# Reading a Helical Surface: Mutations in a Minibinder for a Phasin Protein

The surface the binder covers is a long helical face of the target, rich in phenylalanine, leucine and methionine, with polar and charged side chains among them and a short loop carrying arginine and aspartate. It belongs to a phasin domain-containing protein from Xanthomonadales, and the sequence shown may be only one domain of it. Phasins are known for coating the storage granules of bacterial polyesters.

Every structure and every binding outcome here is calculated by computer; none has been measured in a laboratory.

Target sequence: MFEQYSNPFASMTQNFAATTLKANNLAFQNFERVMGLQLKTFQDTLNATVAFMGEAAEVRDMDGAKAIWPKGVALVKESTETLYSTGQEVLGSTLKTSEAIGQIYKSQFEDAGHSVVKTASKAAKAK

Starting binder: GKKKKLKKMAKELLNKTTTTVSKVIRRIDDDDDNGEFMYIVLIILNILANQLRNTLFALEAMED

Predicted starting complex, target first:
């Protein structure tokens, strides 16, 4: 009698654990993608900053300073635009991942509900 | 795999950023007329270094 009762709950526990592992894998993949996007943005910004530093270091008079100023402004503008673009990609990727995880748990909840009804019918029938 | 590559990239970028900060500080000290531009560079590099340290911390937190 008790053997029938415990098997359906063991199956539900294994299915929930498998679904949670799938969801964690999706979240981990998104984390890796986000870190890669951030590191690429940091690399591009660093390279642009170092390039500006090299040009600024060659400035020796006010005429050179006037020539380098627009490049400094461009550095700040381009870095801000890149940060904004990266932020939008991170948000989009995270929303997409969140939707996929939500759908996986929605499907698990529906499957668990059917399994509980099936088990209850089987147990009633066995009596 | 990918996590190890990401950590290596973050460490390389942090090391390069930190080294560049040292170069900027030396140029500010050398009576250079372009110290104003070096201050802008220093601000950007400090922000990058902080973000790289945060990224390394997050990558380490995802280890076993």
């Amino acid at each position: 009698m008790f053997e029938q009762y415990s098997n359906p709950f063991a199956s539900m526990t294994q299915n929930f654990a498998a679904t949670t592992l799938k969801a964690n894998n999706l979240a981990f993949q998104n984390f890796e993608r986000v870190m890669g996007l951030q590191l690429k943005t940091f690399q591009d910004t660093l390279n642009a900053t170092v390039a500006f530093m090299g040009e600024a270091a060659e400035v020796r008079d006010m005429d050179g300073a006037k020539a380098i100023w627009p490049k400094g402004v461009a550095l700040v503008k381009e870095s801000t635009e890149t940060l904004y673009s990266t932020g939008q990609e991170v948000l989009g990727s995270t929303l997409k991942t969140s939707e996929a995880i939500g759908q996986i748990y929605k499907s698990q909840f529906e499957d668990a509900g059917h399994s509980v009804v099936k088990t209850a019918s089987k147990a009633a029938k066995a009596k | 795999g990918k996590k190890k590559k990401l950590k290596k990239m973050a460490k390389e970028l942090l090391n390069k950023t930190t080294t560049t900060v040292s170069k900027v500080i030396r140029r500010i000290d050398d009576d250079d007329d372009n110290g104003e531009f070096m201050y802008i560079v220093l601000i950007i590099l400090n922000i990058l270094a902080n973000q790289l340290r945060n990224t390394l911390f997050a990558l380490e937190a995802m280890e076993d």

The binder has 64 residues, folded as two helices joined by a loop. Helix 1 runs along the target with residues such as L6, M9 and L13; helix 2 adds F37, M38, L48, L59 and others. The starting design is the first reference. Each step applies its mutations together to the current reference, and replaces it only if predicted binding is stronger.

## R27K, Q51R and M62A

In helix 1, the binder's R27 only grazes the target's M53 and A57. In helix 2, Q51 lies against F42, and M62 covers F28 and F31. What do R27K, Q51R and M62A do together?

Predicted binding is unchanged, so the reference stays. K27 rests on the target's A57, R51 still covers F42, and A62 keeps F31 but loses F28. The short alanine probably gives up some apolar contact, though apparently not enough to matter in this combination.

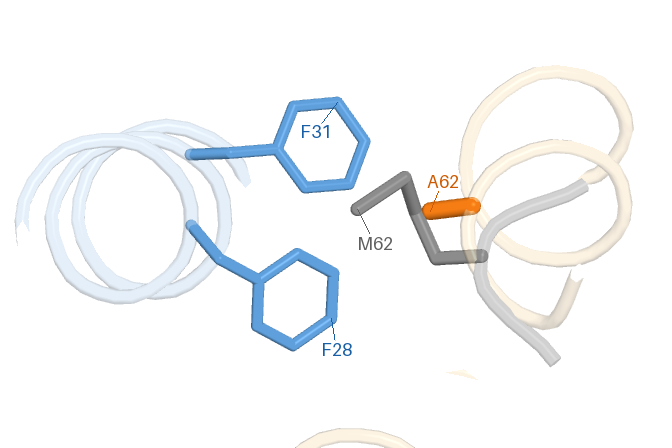
Close-up of M62A, with the old side chain gray, the new one orange, and the target's F28 and F31 blue. These views use one predicted model apiece and draw its polar contacts as dashes; the discussion ignores those that don't recur across predictions.

## F37W, L45P and L52F

All three positions are in helix 2. F37 sits among the target's F52, A65, I68 and W69, L45 touches T49, and L52 touches F42. How does the interface take F37W, L45P and L52F?

It deteriorates badly in the model, and the reference is kept. No trustworthy placement emerges, so the new contacts can't be read. Proline within a helix tends to disrupt it, which makes L45P a plausible contributor, but the step can't separate the three.

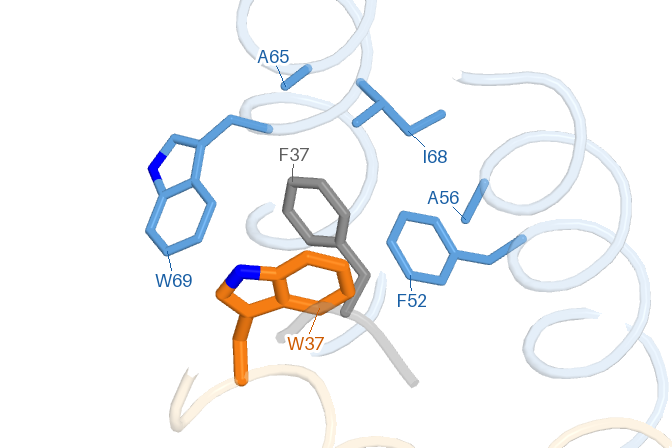
Close-up of F37W, laid onto the earlier design's pose, with the target's F52, A56, A65, I68 and W69.

## L13F, E36T and L48V

L13, in helix 1, contacts the target's Q43. In helix 2, E36 has no lasting contact, while L48 nestles against F42, T45 and L46. Does the reference gain or lose from L13F, E36T and L48V?

This variant underperforms the reference in silico by a wide margin and is dropped. Its predicted arrangement is too uncertain to interpret. One leucine becomes larger and the other smaller, so a poorer fit is a reasonable guess, with no way to divide the blame.

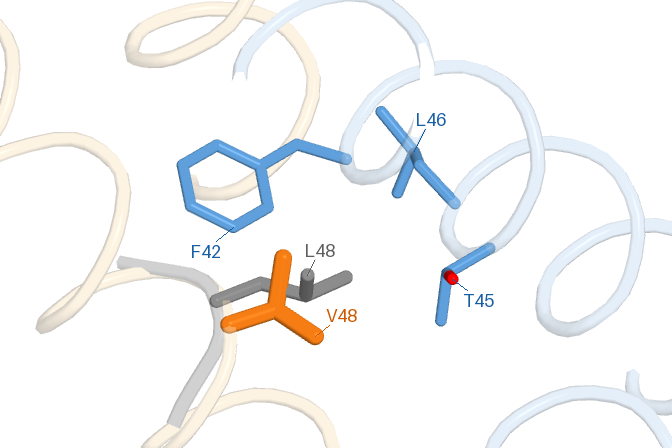
Close-up of L48V, laid onto the earlier design's pose, with the target's F42, T45 and L46.

## M38L, L48Y and L59F

Here are three more helix 2 positions: M38 against the target's M53 and A56, L48 against F42, T45 and L46, and L59 against M35. What follows from M38L, L48Y and L59F?

Predicted binding is much weaker, and the reference stands. The model doesn't settle on a reliable pose. Tyrosine is bulkier than leucine and carries a polar hydroxyl, so Y48 may fit poorly beside F42 and L46, though the other two changes could also contribute.

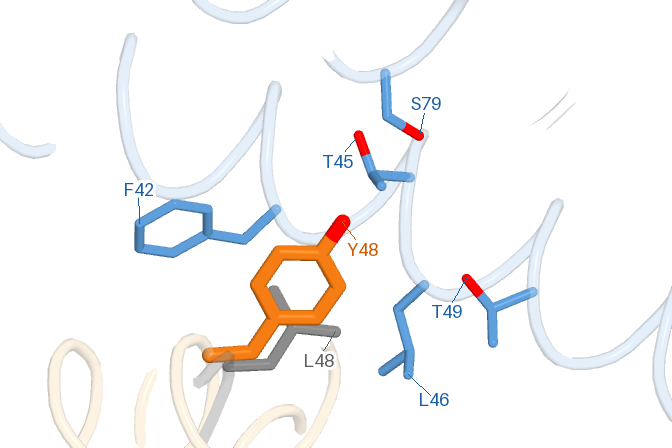
Close-up of L48Y, with the target's F42, T45, L46, T49 and S79.

## L13Q, K16L and I44Y

In helix 1, L13 meets the target's Q43 and K16 lies along L46. In helix 2, I44 lightly brushes T49, T45 and L75. Can the binder accommodate L13Q, K16L and I44Y?

The modelled interface deteriorates sharply, leaving the reference in place. Without a dependable pose, the new contacts remain unknown. Y44 is much larger than the isoleucine it replaces and may crowd its surroundings, but that is only one candidate.

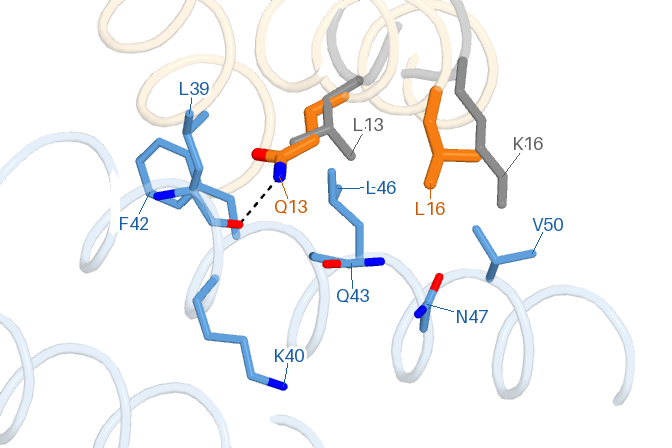
Close-up of L13Q and K16L, with the target's L39, K40, F42, Q43, L46, N47 and V50.

## L13I, D32N and F37Y

L13 contacts the target's Q43, D32 in the binder's loop has no lasting contact, and F37 fills the space among F52, A65, I68 and W69. How do L13I, D32N and F37Y fare?

Predicted binding is weaker, and the reference doesn't change. I13 keeps Q43 and N32 still makes no steady contact. Y37 stays against F52, I68 and W69, and its side chain hydrogen-bonds to the backbone of A65. Placing a polar hydroxyl among mostly apolar neighbors may cost more than that bond returns.

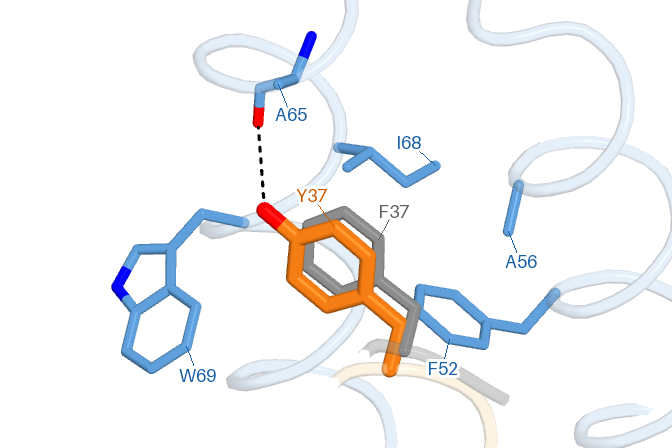
Close-up of F37Y, with the target's F52, A56, A65, I68 and W69.

## K3R, M9E and D33P

Near the start of helix 1, K3 skims the target's F28 and E32, and M9 covers L39 and Q43. D33, in the binder's loop, touches nothing steadily. What is the combined effect of K3R, M9E and D33P?

There is no real change in predicted binding, so the reference carries on. R3 behaves like K3, while E9 merely skims L39. P33 lightly meets the target's V59 and R60, and the binder's N34 now rests on V59. These loop contacts may offset the apolar contact lost with M9.

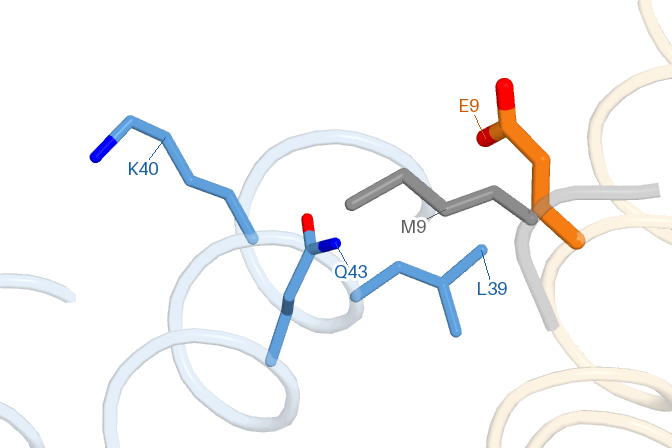
Close-up of M9E, with the target's L39, K40 and Q43.

## K3F, L6M and L48Q

K3 skims the target's F28 and E32, L6 lies against E32 and L39, and L48 covers F42, T45 and L46. Do K3F, L6M and L48Q help or hurt?

They underperform the reference in silico and aren't kept. F3 now covers F28, F31 and E32, and M6 reaches M35 as well as L6's partners. Q48, however, holds only T45, and the binder's A10, M38 and V41 lose contacts with L39, M53 and T49. Polar glutamine is probably a poor partner for F42 and L46.

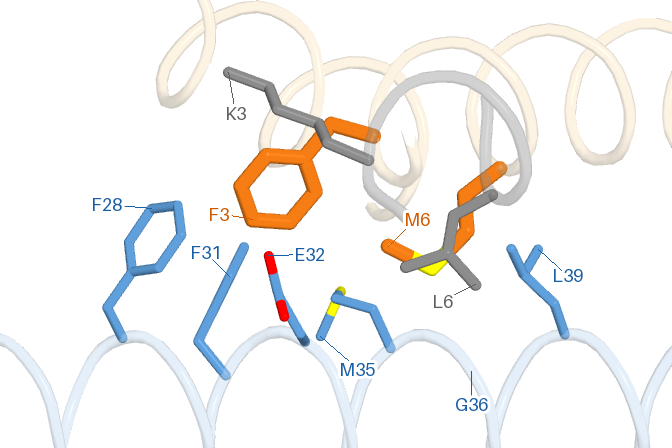
Close-up of L6M and K3F, with the target's F28, F31, E32, M35, G36 and L39.

## L13Q, T17Y and N34Y

L13 touches the target's Q43, T17 just reaches L46, and the side chain of N34, at the start of helix 2, hydrogen-bonds to the backbone of A56. What happens with L13Q, T17Y and N34Y?

Predicted binding is reduced by a large amount, and the reference remains. The pose is too doubtful to show what the new residues touch. Two bulky tyrosines replace small side chains, so crowding is a fair suspicion.

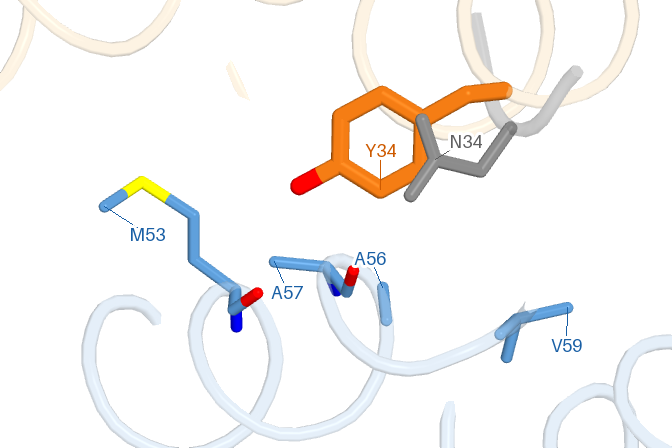
Close-up of N34Y, laid onto the earlier design's pose, with the target's M53, A56, A57 and V59.

## K2N, F37L and L52F

K2 lightly meets the target's E32, F37 occupies the area around F52, A65, I68 and W69, and L52 contacts F42. Is the reference better or worse for K2N, F37L and L52F?

It is worse: predicted binding weakens, and the mutations are discarded. L37 keeps only W69. F52 of the binder covers the target's L39 as well as F42, and K16 gains a hydrogen bond to N47, but M38 loses M53 and A58 loses F31. Leucine is smaller than phenylalanine and not aromatic, which probably leaves the space around residue 37 underfilled.

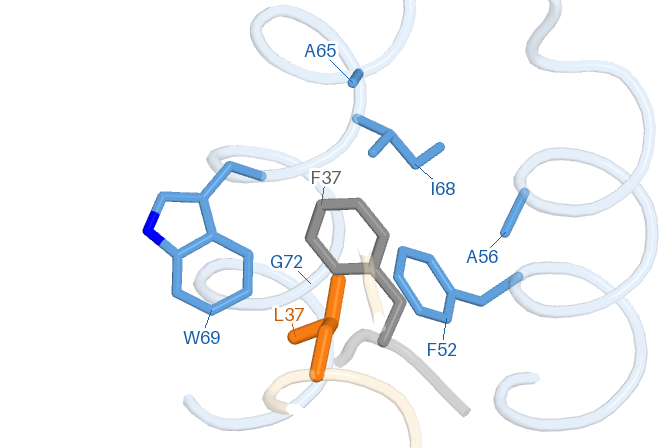
Close-up of F37L, with the target's F52, A56, A65, I68, W69 and G72.

## K3E, L13R and R27L

All three are helix 1 positions. K3 skims the target's F28 and E32, L13 contacts Q43, and R27 grazes M53 and A57. What do K3E, L13R and R27L bring?

The interface is far poorer in the model, and the reference holds. No pose is reliable enough to list contacts. E3 would place a negative charge near the target's E32, also negative, so repulsion may play a part.

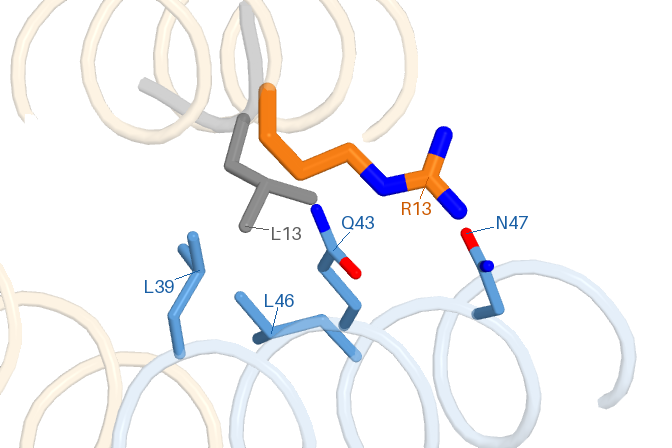
Close-up of L13R, with the target's L39, Q43, L46 and N47.

## A10L, T17V and A58E

A10 sits on the target's L39, T17 only skims L46, and A58 in helix 2 covers F31. How does the design respond to A10L, T17V and A58E?

Predicted binding is weaker, so the reference stays. V17 now rests on L46, L13 reaches F42, and I40 reaches F52 and W69. Against that, L10 only grazes L39, E58 has no steady partner, and L6, M9 and T55 lose contacts with E32, Q43 and L39 respectively. A charged glutamate is likely a poor match for the aromatic F31.

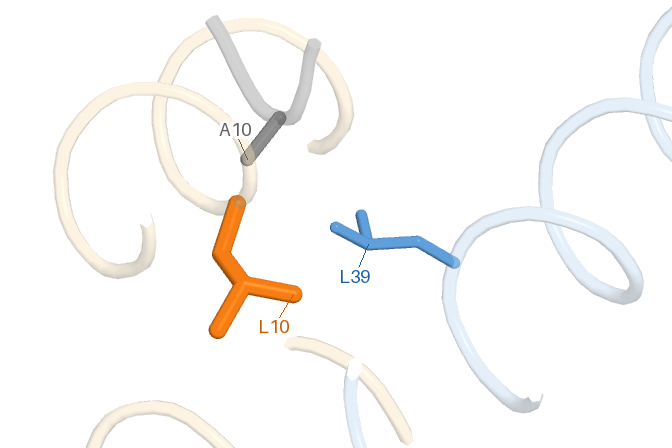
Close-up of A10L, with the target's L39.

## L13M, T20S and R27K

L13 contacts the target's Q43, T20 touches M53, and R27 grazes M53 and A57. These are modest changes in chemistry, so what do L13M, T20S and R27K do?

The variant underperforms the reference by far in silico and goes no further. Its pose is unreliable, and the contacts don't explain the size of the drop. R27K also appears in the first step, where predicted binding is unchanged, so it is unlikely to be the whole cause.

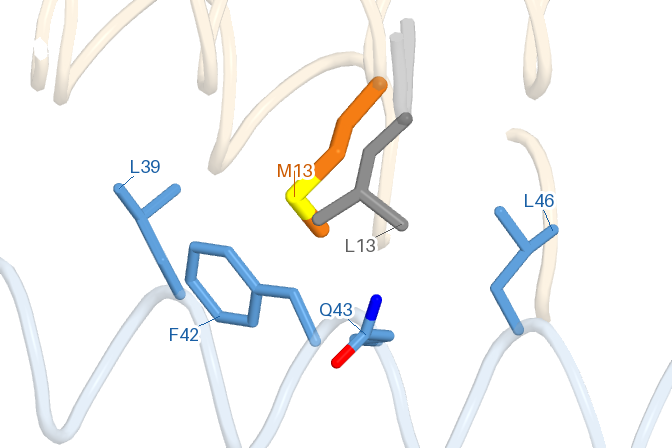
Close-up of L13M, with the target's L39, F42, Q43 and L46.

## F37V, A58W and M62K

F37 lies among the target's F52, A65, I68 and W69, A58 covers F31, and M62 covers F28 and F31. What becomes of the interface with F37V, A58W and M62K?

It deteriorates in the model, and the reference is retained. V37 holds F52 and W69 but loses A65 and I68, W58 only grazes F31, and K62 still lies along F28 and F31. Valine is probably too small to fill the space phenylalanine occupies.

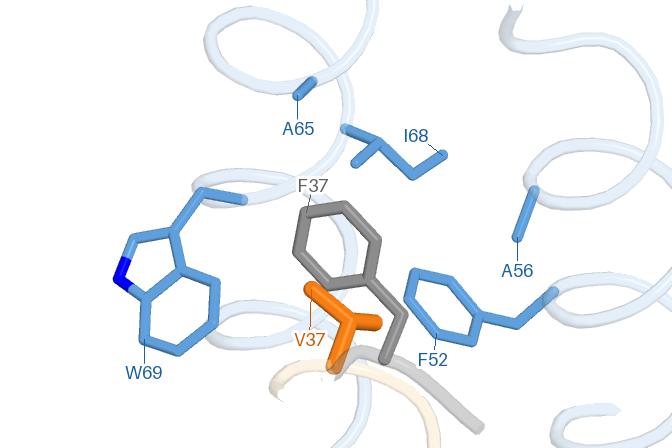
Close-up of F37V, with the target's F52, A56, A65, I68 and W69.

## K2R, K3M and D33P

K2 and K3 make only light contact, K2 with the target's E32 and K3 with F28 and E32. D33 in the loop has no steady partner. What do K2R, K3M and D33P change?

Predicted binding is stronger, and all three mutations enter the new reference. R2 now lies against E32, M3 covers F28, F31 and E32, and P33 rests on R60 and D61. An apolar methionine plausibly suits the two phenylalanines better than lysine does, although the step doesn't isolate its share.

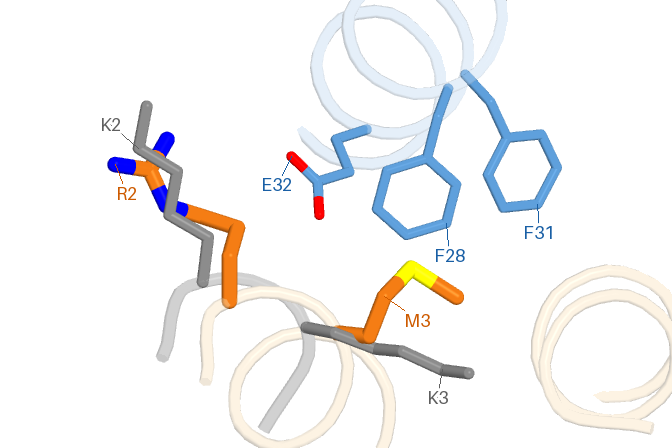
Close-up of K3M and K2R, with the target's F28, F31 and E32.

## V24A, E36P and Q51R

V24 in helix 1 touches the target's M53, E36 near the start of helix 2 has no lasting contact, and Q51 covers F42. How does the updated reference take V24A, E36P and Q51R?

The modelled interface improves again, and these mutations are carried forward too. A24 only skims M53, P36 touches nothing steadily, and R51 keeps F42. Elsewhere P33 gains M62 and M38 gains A57, while N34 loses its hydrogen bond to A56. The contacts don't clearly explain the gain; proline is often tolerated near a helix's start and may stiffen it there.

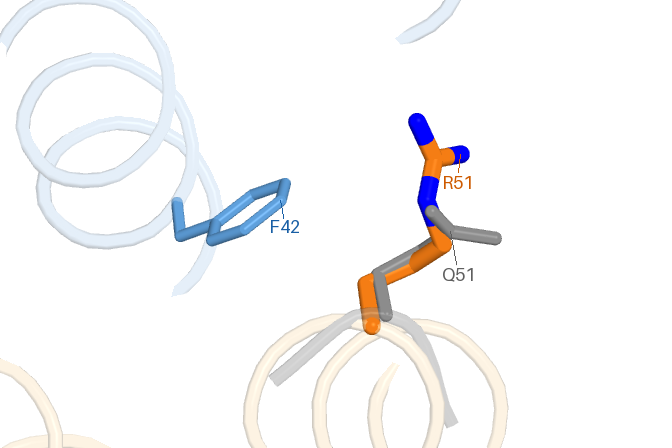
Close-up of Q51R, with the target's F42.

## P33E, L45A and L48F

P33 now touches the target's R60, D61 and M62, L45 touches T49, and L48 covers F42, T45 and L46. Does the reference withstand P33E, L45A and L48F?

It doesn't: predicted binding is far weaker, and the reference is unchanged. The pose can't be trusted, so the new contacts stay unread. One leucine shrinks and the other is replaced by a bulkier ring, which may spoil the fit along helix 2.

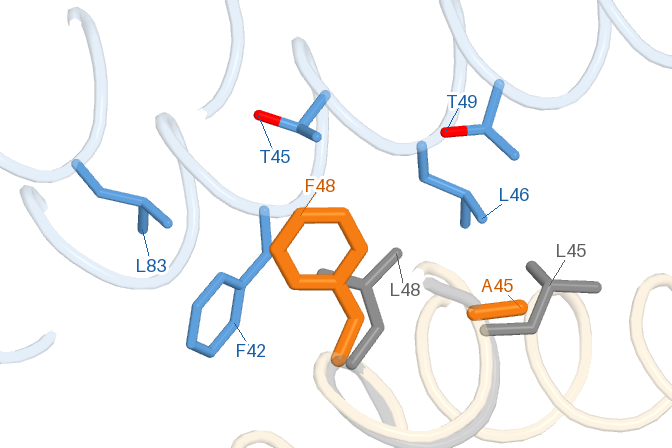
Close-up of L48F and L45A, with the target's F42, T45, L46, T49 and L83.

## R2M, A10Y and L59R

R2 lies against the target's E32, A10 against L39, and L59 against F31 and M35. What is the result of R2M, A10Y and L59R?

Predicted binding drops steeply, and the reference stays. Again the model gives no dependable arrangement. R59 would bring a charge to the apolar surroundings of F31 and M35, a likely but unproven source of trouble.

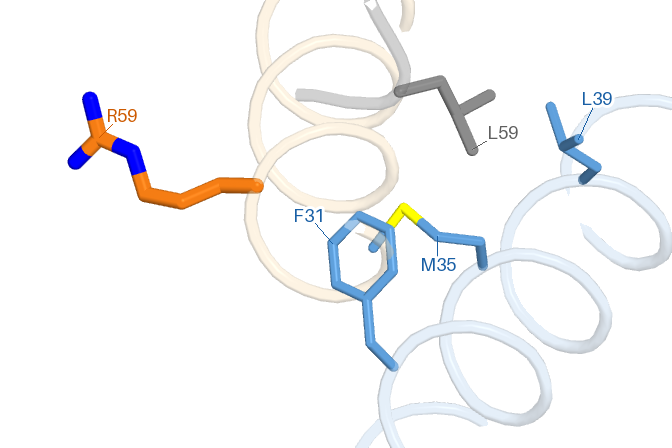
Close-up of L59R, laid onto the earlier design's pose, with the target's F31, M35 and L39.

## M38T, L48I and L52A

M38 covers the target's M53, A56 and A57, L48 covers F42, T45 and L46, and L52 contacts F42. What do M38T, L48I and L52A do?

They leave the design far behind the reference in silico and are rejected. T38 and A52 have no steady contact, and I48 keeps T45 and L46 but loses F42. L13 shifts from Q43 to F42 and L46, and P33 loses R60 and D61. Threonine and alanine are probably too short to replace the apolar reach of methionine and leucine.

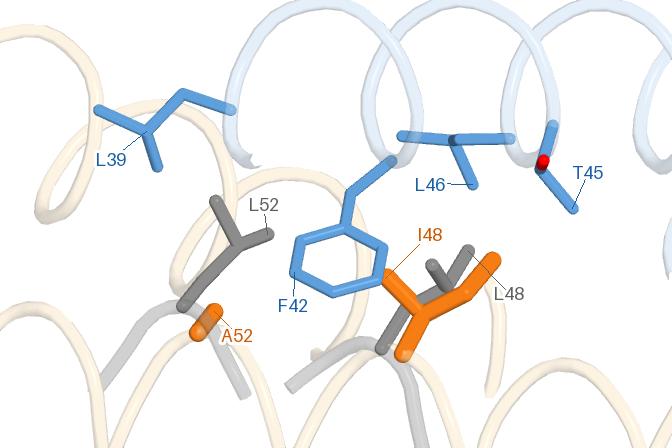
Close-up of L48I and L52A, with the target's L39, F42, T45 and L46.

## The Design That Remains

The best design is the reference set by V24A, E36P and Q51R, which also carries K2R, K3M and D33P. Its predicted binding is far stronger than the starting design's, and its modelled interface is confident.

Final binder: GRMKKLKKMAKELLNKTTTTVSKAIRRIDDDDPNGPFMYIVLIILNILANRLRNTLFALEAMED

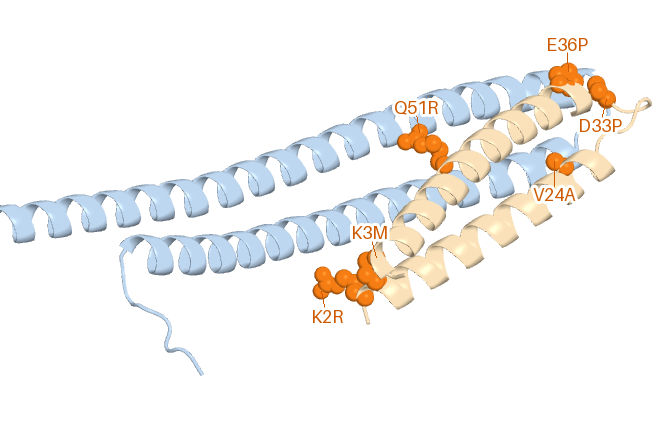
The whole final complex, with the target pale blue, the binder pale orange, and the side chains that differ from the start shown as orange spheres.

## What This Target Wants from a Binder

The predictions favor an apolar helix 2 whose side chains match the target closely in size. At position 37 they favor phenylalanine, set among the target's F52, A65, I68 and W69: tryptophan, tyrosine, leucine and valine all appear only in steps that lose. At 48 they favor leucine against F42, T45 and L46, since valine, tyrosine, glutamine, phenylalanine and isoleucine fare no better. M38, L52 and L59 also look worth keeping. None of these replacements is tested alone, so each lesson is a pattern rather than proof.

In helix 1, leucine at 13 is the safest choice, as every step that changes it loses, though its modest contact with Q43 doesn't explain why. The start of this helix favors a positive residue at 2, near the target's E32, and an apolar methionine at 3, over F28 and F31. Position 9 seems more forgiving, because M9E sits in a step with unchanged predicted binding.

Proline at 33 suits the target's R60 and D61 loop in the final model, but D33P also occurs in a step without a gain, so it may not be enough by itself. Arginine at 51 is well tolerated beside F42.

What the predictions advise against, with the same caution, is proline in the middle of helix 2, negative charge at position 3, charge at 58 or 59 near F31, and swaps at 37 or 48 that alter size or add polarity.